# Fitting a minibinder to the MTTase N-terminal domain from Brucella suis

A surface that mixes greasy side chains, exposed backbone and charges of both signs poses a difficult chemical problem. A binder has to cover the nonpolar parts while finding partners for the polar groups it takes out of water. The site here, on the MTTase N-terminal domain of tRNA-2-methylthio-N(6)-dimethylallyladenosine synthase from Brucella suis, spreads that mixture across helices, strands and loops.

Target sequence: RKVFVKTYGCQMNVYDSQRMADSLAAEGYVATDTPDDADLVLLNTCHIREKASEKLYSALGRLRKMKDARAADGKELTIGVAGCVAQAEGQEILRRAPNVDLVIGPQTYHRLPNALARVRG

Starting 88-residue minibinder: SGGEEAELLRQEEAMDKEFKESQKGLKKKLLEMKAQGRSKKKMRFFRKHSKQAFESMIDDVDPRSPGFKKSLKRRMKEFLKELQDIIN

In silico complex, binder last:
């Protein structure tokens, strides 16, 4: 299984992307450089700047089209939102972007493998 | 307009500070990873995601500040070369 991580914003998100990638590697995921061949896409978000939420929803819109295209081909794509935006606005993200399969904040990254197993499950 | 120019300058100063602080922190962390014997594969991942974070910051520059945006792109390229040298 392949994971594509997109890291936005601040240096803390770079550290957290490394942590998530390490955690997922222990579960057999391999990092990929493109969402095109990923089984999992993680958007590791930052909202230090005013434009962050509109960029997130724009990215989620593009991922929705990709998820729909894969479903038409009988393939799955899991979409996750991580980072401080996920922690602060998780319910709003799920309401506005129903194609998001999981939302995970920095306090719970240690549970990422369990959350993915449930979503796949 | 004086109000708009002052606001743009404040945004540039805040982003410049964040960029400089991020450069320092990310370089320090990569040096720690190297000292700990972390694999080159993991260090290359770290550098790639440092690049993504800076690209995200640069993309957020107000379109009325194109010179500042160009300056940050140049500084990002120089920093990423520095990280690559640490990995090598």
């Amino acid at each position: 299984r392949k994971v594509f991580v997109k890291t936005y914003g601040c240096q803390m998100n770079v550290y957290d992307s490394q942590r998530m990638a390490d955690s997922l590697a222990a579960e057999g995921y391999v990092a990929t450089d493109t969402p095109d061949d990923a089984d999992l896409v993680l958007l590791n978000t930052c909202h230090i700047r005013e434009k962050a939420s509109e960029k997130l929803y724009s990215a989620l819109g593009r991922l929705r089209k990709m998820k729909d295209a894969r479903a038409a081909d009988g393939k799955e794509l899991t979409i996750g939102v991580a980072g401080c935006v996920a922690q602060a606005e998780g319910q709003e993200i799920l309401r506005r972007a129903p194609n998001v399969d999981l939302v995970i904040g920095p306090q719970t990254y240690h549970r990422l493998p369990n959350a993915l197993a449930r979503v796949r499950g | 307009s004086g109000g708009e120019e002052a606001e743009l300058l404040r945004q540039e100063e805040a982003m410049d500070k964040e960029f400089k602080e991020s450069q320092k922190g990310l370089k320090k962390k990569l040096l720690e990873m190297k000292a700990q014997g972390r694999s080159k594969k993991k260090m290359r991942f770290f550098r790639k995601h440092s690049k993504q974070a800076f690209e995200s910051m640069i993309d957020d520059v107000d379109p009325r500040s194109p010179g500042f945006k160009k300056s940050l792109k140049r500084r990002m390229k120089e920093f990423l070369k520095e990280l690559q040298d640490i990995i090598n």

All structures and effects below were computed by prediction, and none was confirmed by experiment. Each candidate was made from the current lead, initially the starting design.

## Candidate 1: H49N, Q52D, A53M

H49N, Q52D and A53M, all in the binder's second helix, left predicted affinity about the same. N49 kept histidine's hydrogen bond to target T7, D52 added a salt bridge to target K6, and M53 settled against target G9, C10 and V14, which alanine had only grazed. Losses elsewhere, including binder K48's salt bridge to target D33, may have offset these gains. The mutations were not kept.

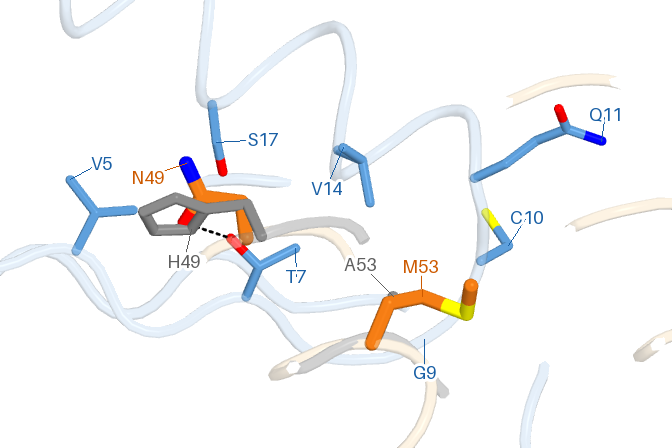
H49N and A53M, with old side chains in gray, new ones in orange, and target residues including T7, G9, C10 and V14 in blue. In every panel, a dashed line is a polar contact in that particular model; the text counts only contacts that most of the models share.

## Candidate 2: S22M, S50V, Q52D

With S22M, S50V and Q52D, the modelled interaction got weaker. M22, in the first helix, reached target C10 and Q11, and D52 paired with target K6, while V50, like serine, hardly met target V14. However, salt bridges to target D22 and D33 disappeared, as did binder G25's hydrogen bond to target Y15, perhaps outweighing the additions.

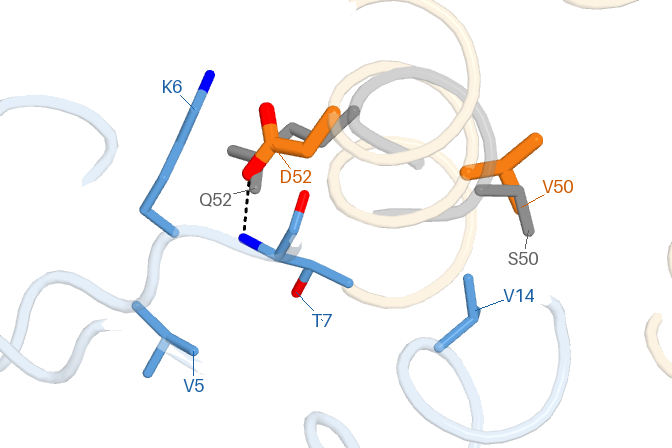
Q52D and S50V beside target V5, K6, T7 and V14.

## Candidate 3: K20R, S50V, Q52E

The combination of K20R, S50V and Q52E was predicted to bind far worse. Binder position 20 made no lasting contact before or after, and position 50 remained marginal. E52 retained the hydrogen bond to the target's T7 backbone but lost glutamine's close fit against K6 and T7. That may have contributed, although no single mutation can be blamed.

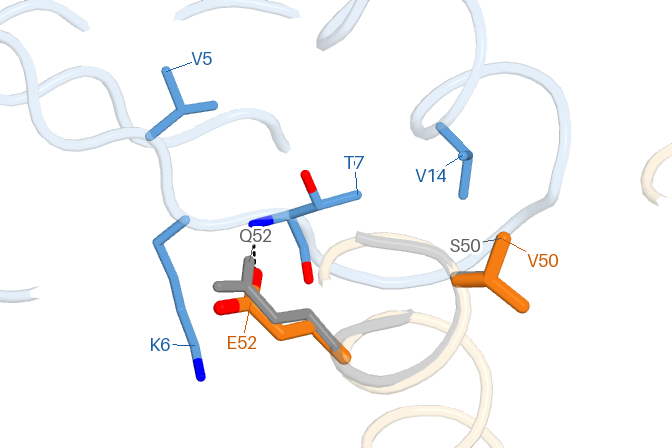
Q52E and S50V with target V5, K6, T7 and V14.

## Candidate 4: F45L, Q52E, S56I

Predicted affinity decreased sharply with F45L, Q52E and S56I. The binder could not be placed reliably, so only the old contacts offered clues. F45 had covered target S17, Q18, A21 and A31, while Q52 and S56 had hydrogen-bonded to the target backbone at T7 and G9. Leucine might underfill the first patch, and branched isoleucine might crowd the loop.

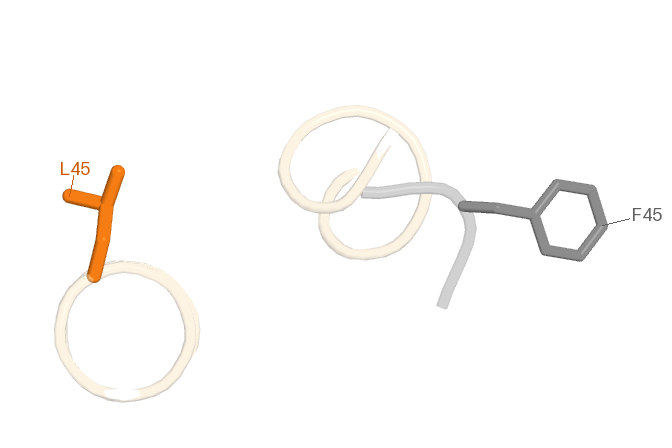
F45L, with the old binder laid onto the new pose.

## Candidate 5: E21P, D59Y, D62E

E21P, D59Y and D62E were expected to reduce affinity greatly. Y59 replaced a salt bridge to target K55 with a hydrogen bond and packing, while position 62, previously unengaged, gained a salt bridge to target K51. Position 21 stayed peripheral, but proline lacks the backbone NH that a helix uses for hydrogen bonding. Distortion there could explain why binder E18 lost its pairing with target R49.

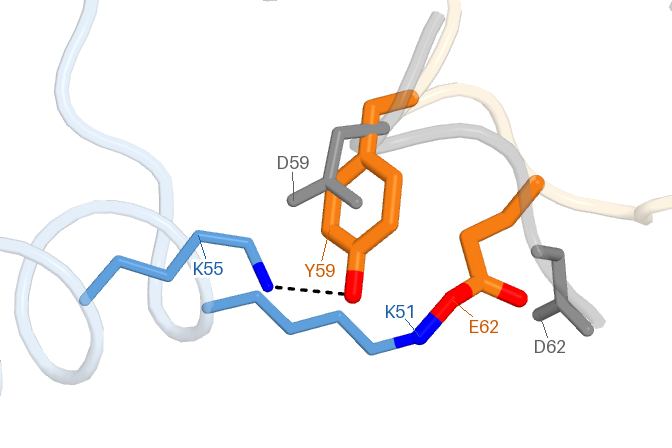
D59Y and D62E near target K51 and K55.

## Candidate 6: K29Y

K29Y, in the first helix, was predicted to improve binding, and this candidate became the current lead. Both lysine and tyrosine lay against target Y15, but a flat aromatic ring probably offers that residue a broader, more rigid surface than a flexible chain does. Binder F46 also gained contact with target Q18.

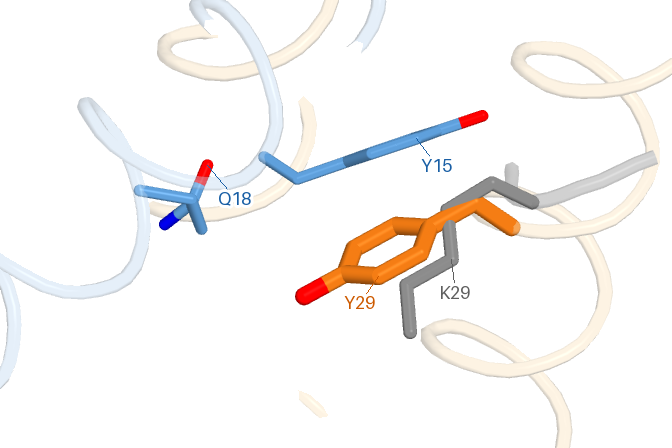
K29Y alongside target Y15 and Q18.

## Candidate 7: Q52N

Q52N made the modelled interaction much weaker. Asparagine carries the same amide as glutamine on a chain one carbon shorter. It still touched target T7 but no longer hydrogen-bonded to its backbone, suggesting that the amide's placement matters. Length alone seems an incomplete explanation, since the equally short aspartate had kept that bond. Salt bridges to target D33 and K55 also vanished.

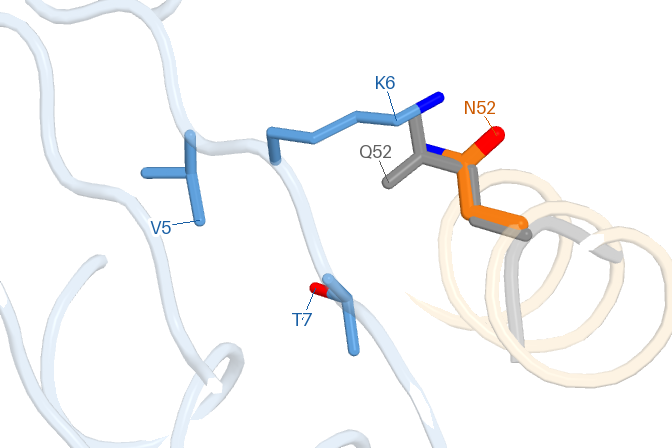
Q52N next to target V5, K6 and T7.

## Candidate 8: Y29K, H49K, A53M

Together, Y29K, H49K and A53M were predicted to impair binding severely, and no dependable arrangement of the complex emerged. Y29K undid the earlier gain at target Y15. H49K put a long, charged side chain where histidine had fitted against target V5 and T7, plausibly a costly place to bury a charge. The individual effects could not be separated.

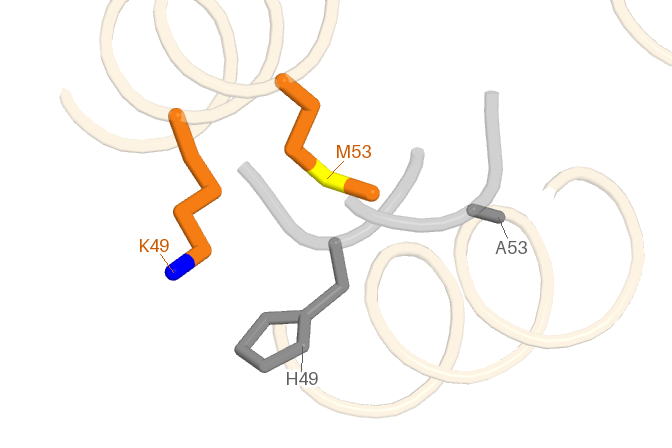
H49K and A53M, with the old binder superimposed on the new pose.

## Candidate 9: G25Q

G25Q caused a large decrease in predicted affinity. Glycine had made a backbone hydrogen bond to target Y15, and its lack of a side chain probably let the first helix approach closely. Glutamine may have obstructed that approach, though the new complex was too uncertain to show it.

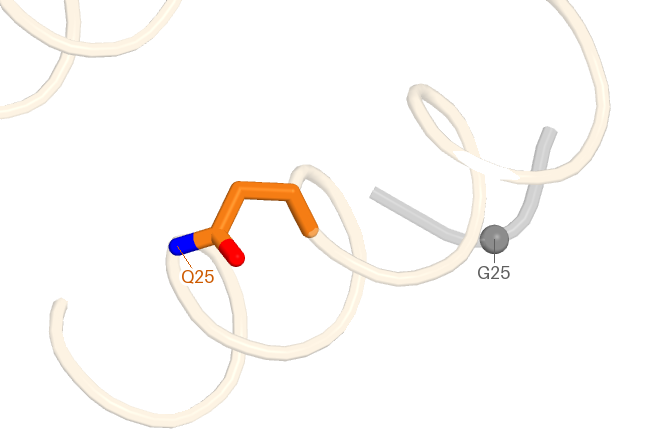
G25Q, with the old binder overlaid on the new pose.

## Candidate 10: K48R, H49Q, A53M

K48R, H49Q and A53M were expected to enhance affinity, and all joined Y29 in the current lead. R48 kept the salt bridge to target D33 and also rested against that residue. Q49 preserved the contact with target V5 and the hydrogen bond to T7, while M53 filled space over target G9, C10 and V14. Binder Q52 gained a hydrogen bond to the target's V5 backbone.

Flexible, nonpolar methionine seems suited to that uneven patch. Yet A53M had also appeared in candidates 1 and 8 without a net gain, so the credit belongs to the combination.

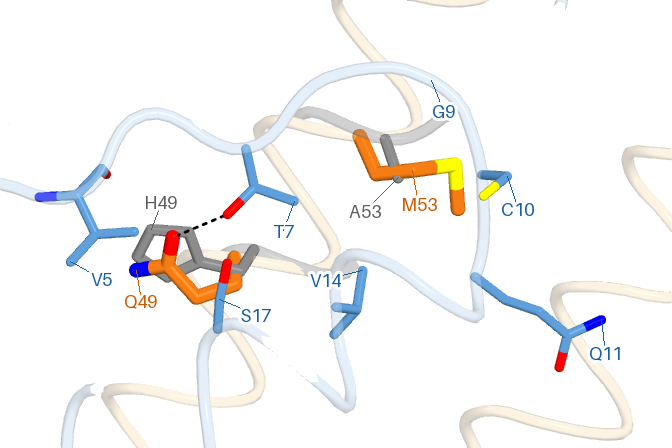
H49Q and A53M with target residues including V5, T7, G9, C10 and V14.

## Candidate 11: K42S, Q52D, S56D

Predicted binding was essentially unchanged by K42S, Q52D and S56D, so the current lead stayed. S42 exchanged a salt bridge to target D22 for a hydrogen bond to Q18. D52 paired with target K6 but lost the bond to V5. D56 engaged target Y8, G9 and R49 and formed a salt bridge with K55. The cost of pulling charged groups out of water may have cancelled the benefit of these pairings.

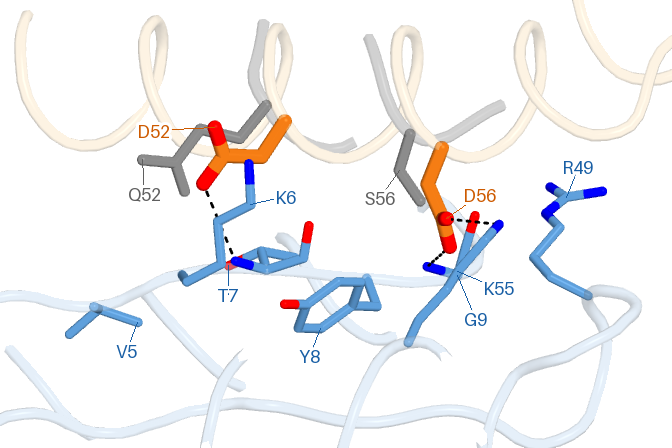
Q52D and S56D with target residues including K6, T7, Y8, G9 and K55.

## Candidate 12: K42S

On its own, K42S slightly increased predicted affinity and was carried forward. Serine again bonded to target Q18 in place of lysine's salt bridge to D22, and binder Q49 drew against target T7. A short polar side chain may cost less to hold still than lysine. Comparison with candidate 11 suggests that its added aspartates, taken together, offered no benefit.

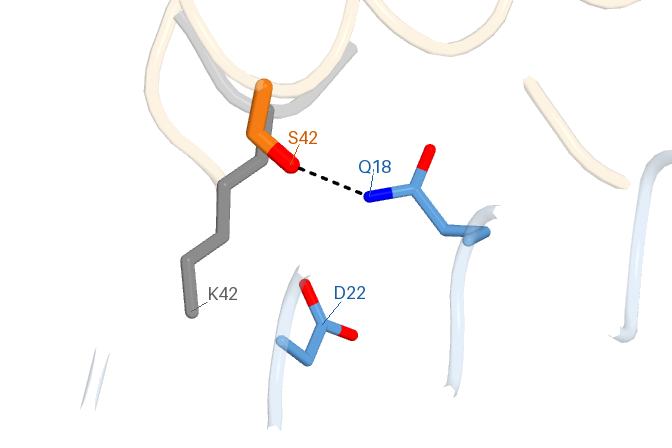
K42S beside target Q18 and D22.

## Candidate 13: M15I, E21K, Q52D

The modelled interaction held roughly steady with M15I, E21K and Q52D, which were not retained. Binder position 15 remained unengaged, and position 21 still only brushed target Q11. D52 again traded the hydrogen bond to target V5 for a salt bridge to K6. Contacts appeared at target F4 and K51 while binder S56 let go of Y8 and G9, apparently an even exchange overall.

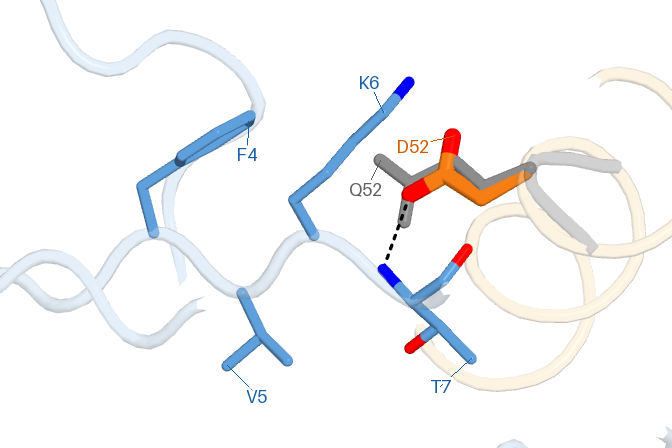
Q52D with target F4, V5, K6 and T7.

## Candidate 14: Y29Q

The Y29Q candidate was predicted to bind slightly worse, so tyrosine stayed. Glutamine still leaned on target Y15, but binder M33 lost contact with target Q18, and binder S56 lost its hydrogen bond to target G9. Alongside the lysine result, this suggests a modest preference for a ring at position 29.

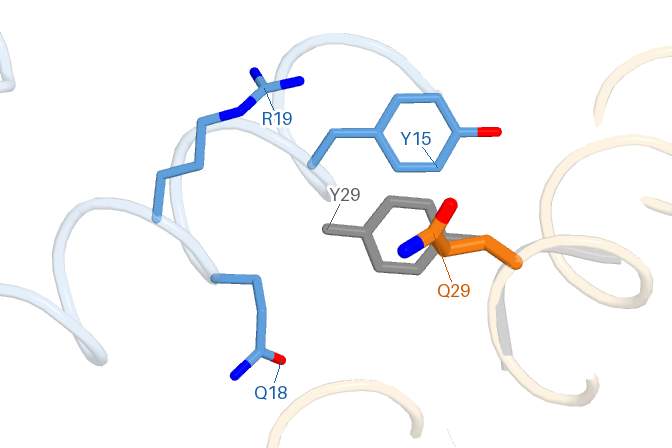
Y29Q near target Y15, Q18 and R19.

## The final design: K29Y, K42S, K48R, H49Q, A53M

Candidate 12 was the best overall. It was predicted to bind far better than the starting design, with a confidently modelled interface.

Final sequence: SGGEEAELLRQEEAMDKEFKESQKGLKKYLLEMKAQGRSKKSMRFFRRQSKQMFESMIDDVDPRSPGFKKSLKRRMKEFLKELQDIIN

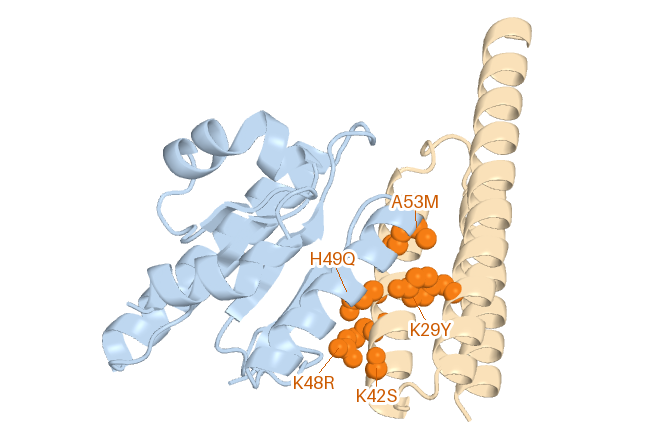
The final complex, with the target in pale blue, the binder in pale orange and side chains that differ from the start as orange spheres.

## What this target wants from a binder

The predictions favor a nonpolar center around target V14 and Y15, supplied by binder L26, Y29, F46 and M53, with binder F45 covering the neighboring patch around target A21. They also favor glycine at binder position 25, where room appears tight.

Along the target's V5 to T7 strand, the favored binder residues are glutamines at 49 and 52. Aspartate at 52 was tolerated in several combinations but never accompanied a gain. Serines at binder positions 42 and 56 provide hydrogen bonds to target Q18 and G9. At the edges, the favored design complements the target's charges, placing R38 by target D22, R48 by target D33, and D59 and D60 by target K55.

The clearest mutations to avoid are G25Q and Q52N, each predicted to impair binding greatly on its own. E21P, F45L, H49K, S50V, Q52E, S56I and D59Y warrant caution, though they were tried only in combinations. Overall, the predictions favor close packing and well-placed hydrogen bonds over simply adding salt bridges.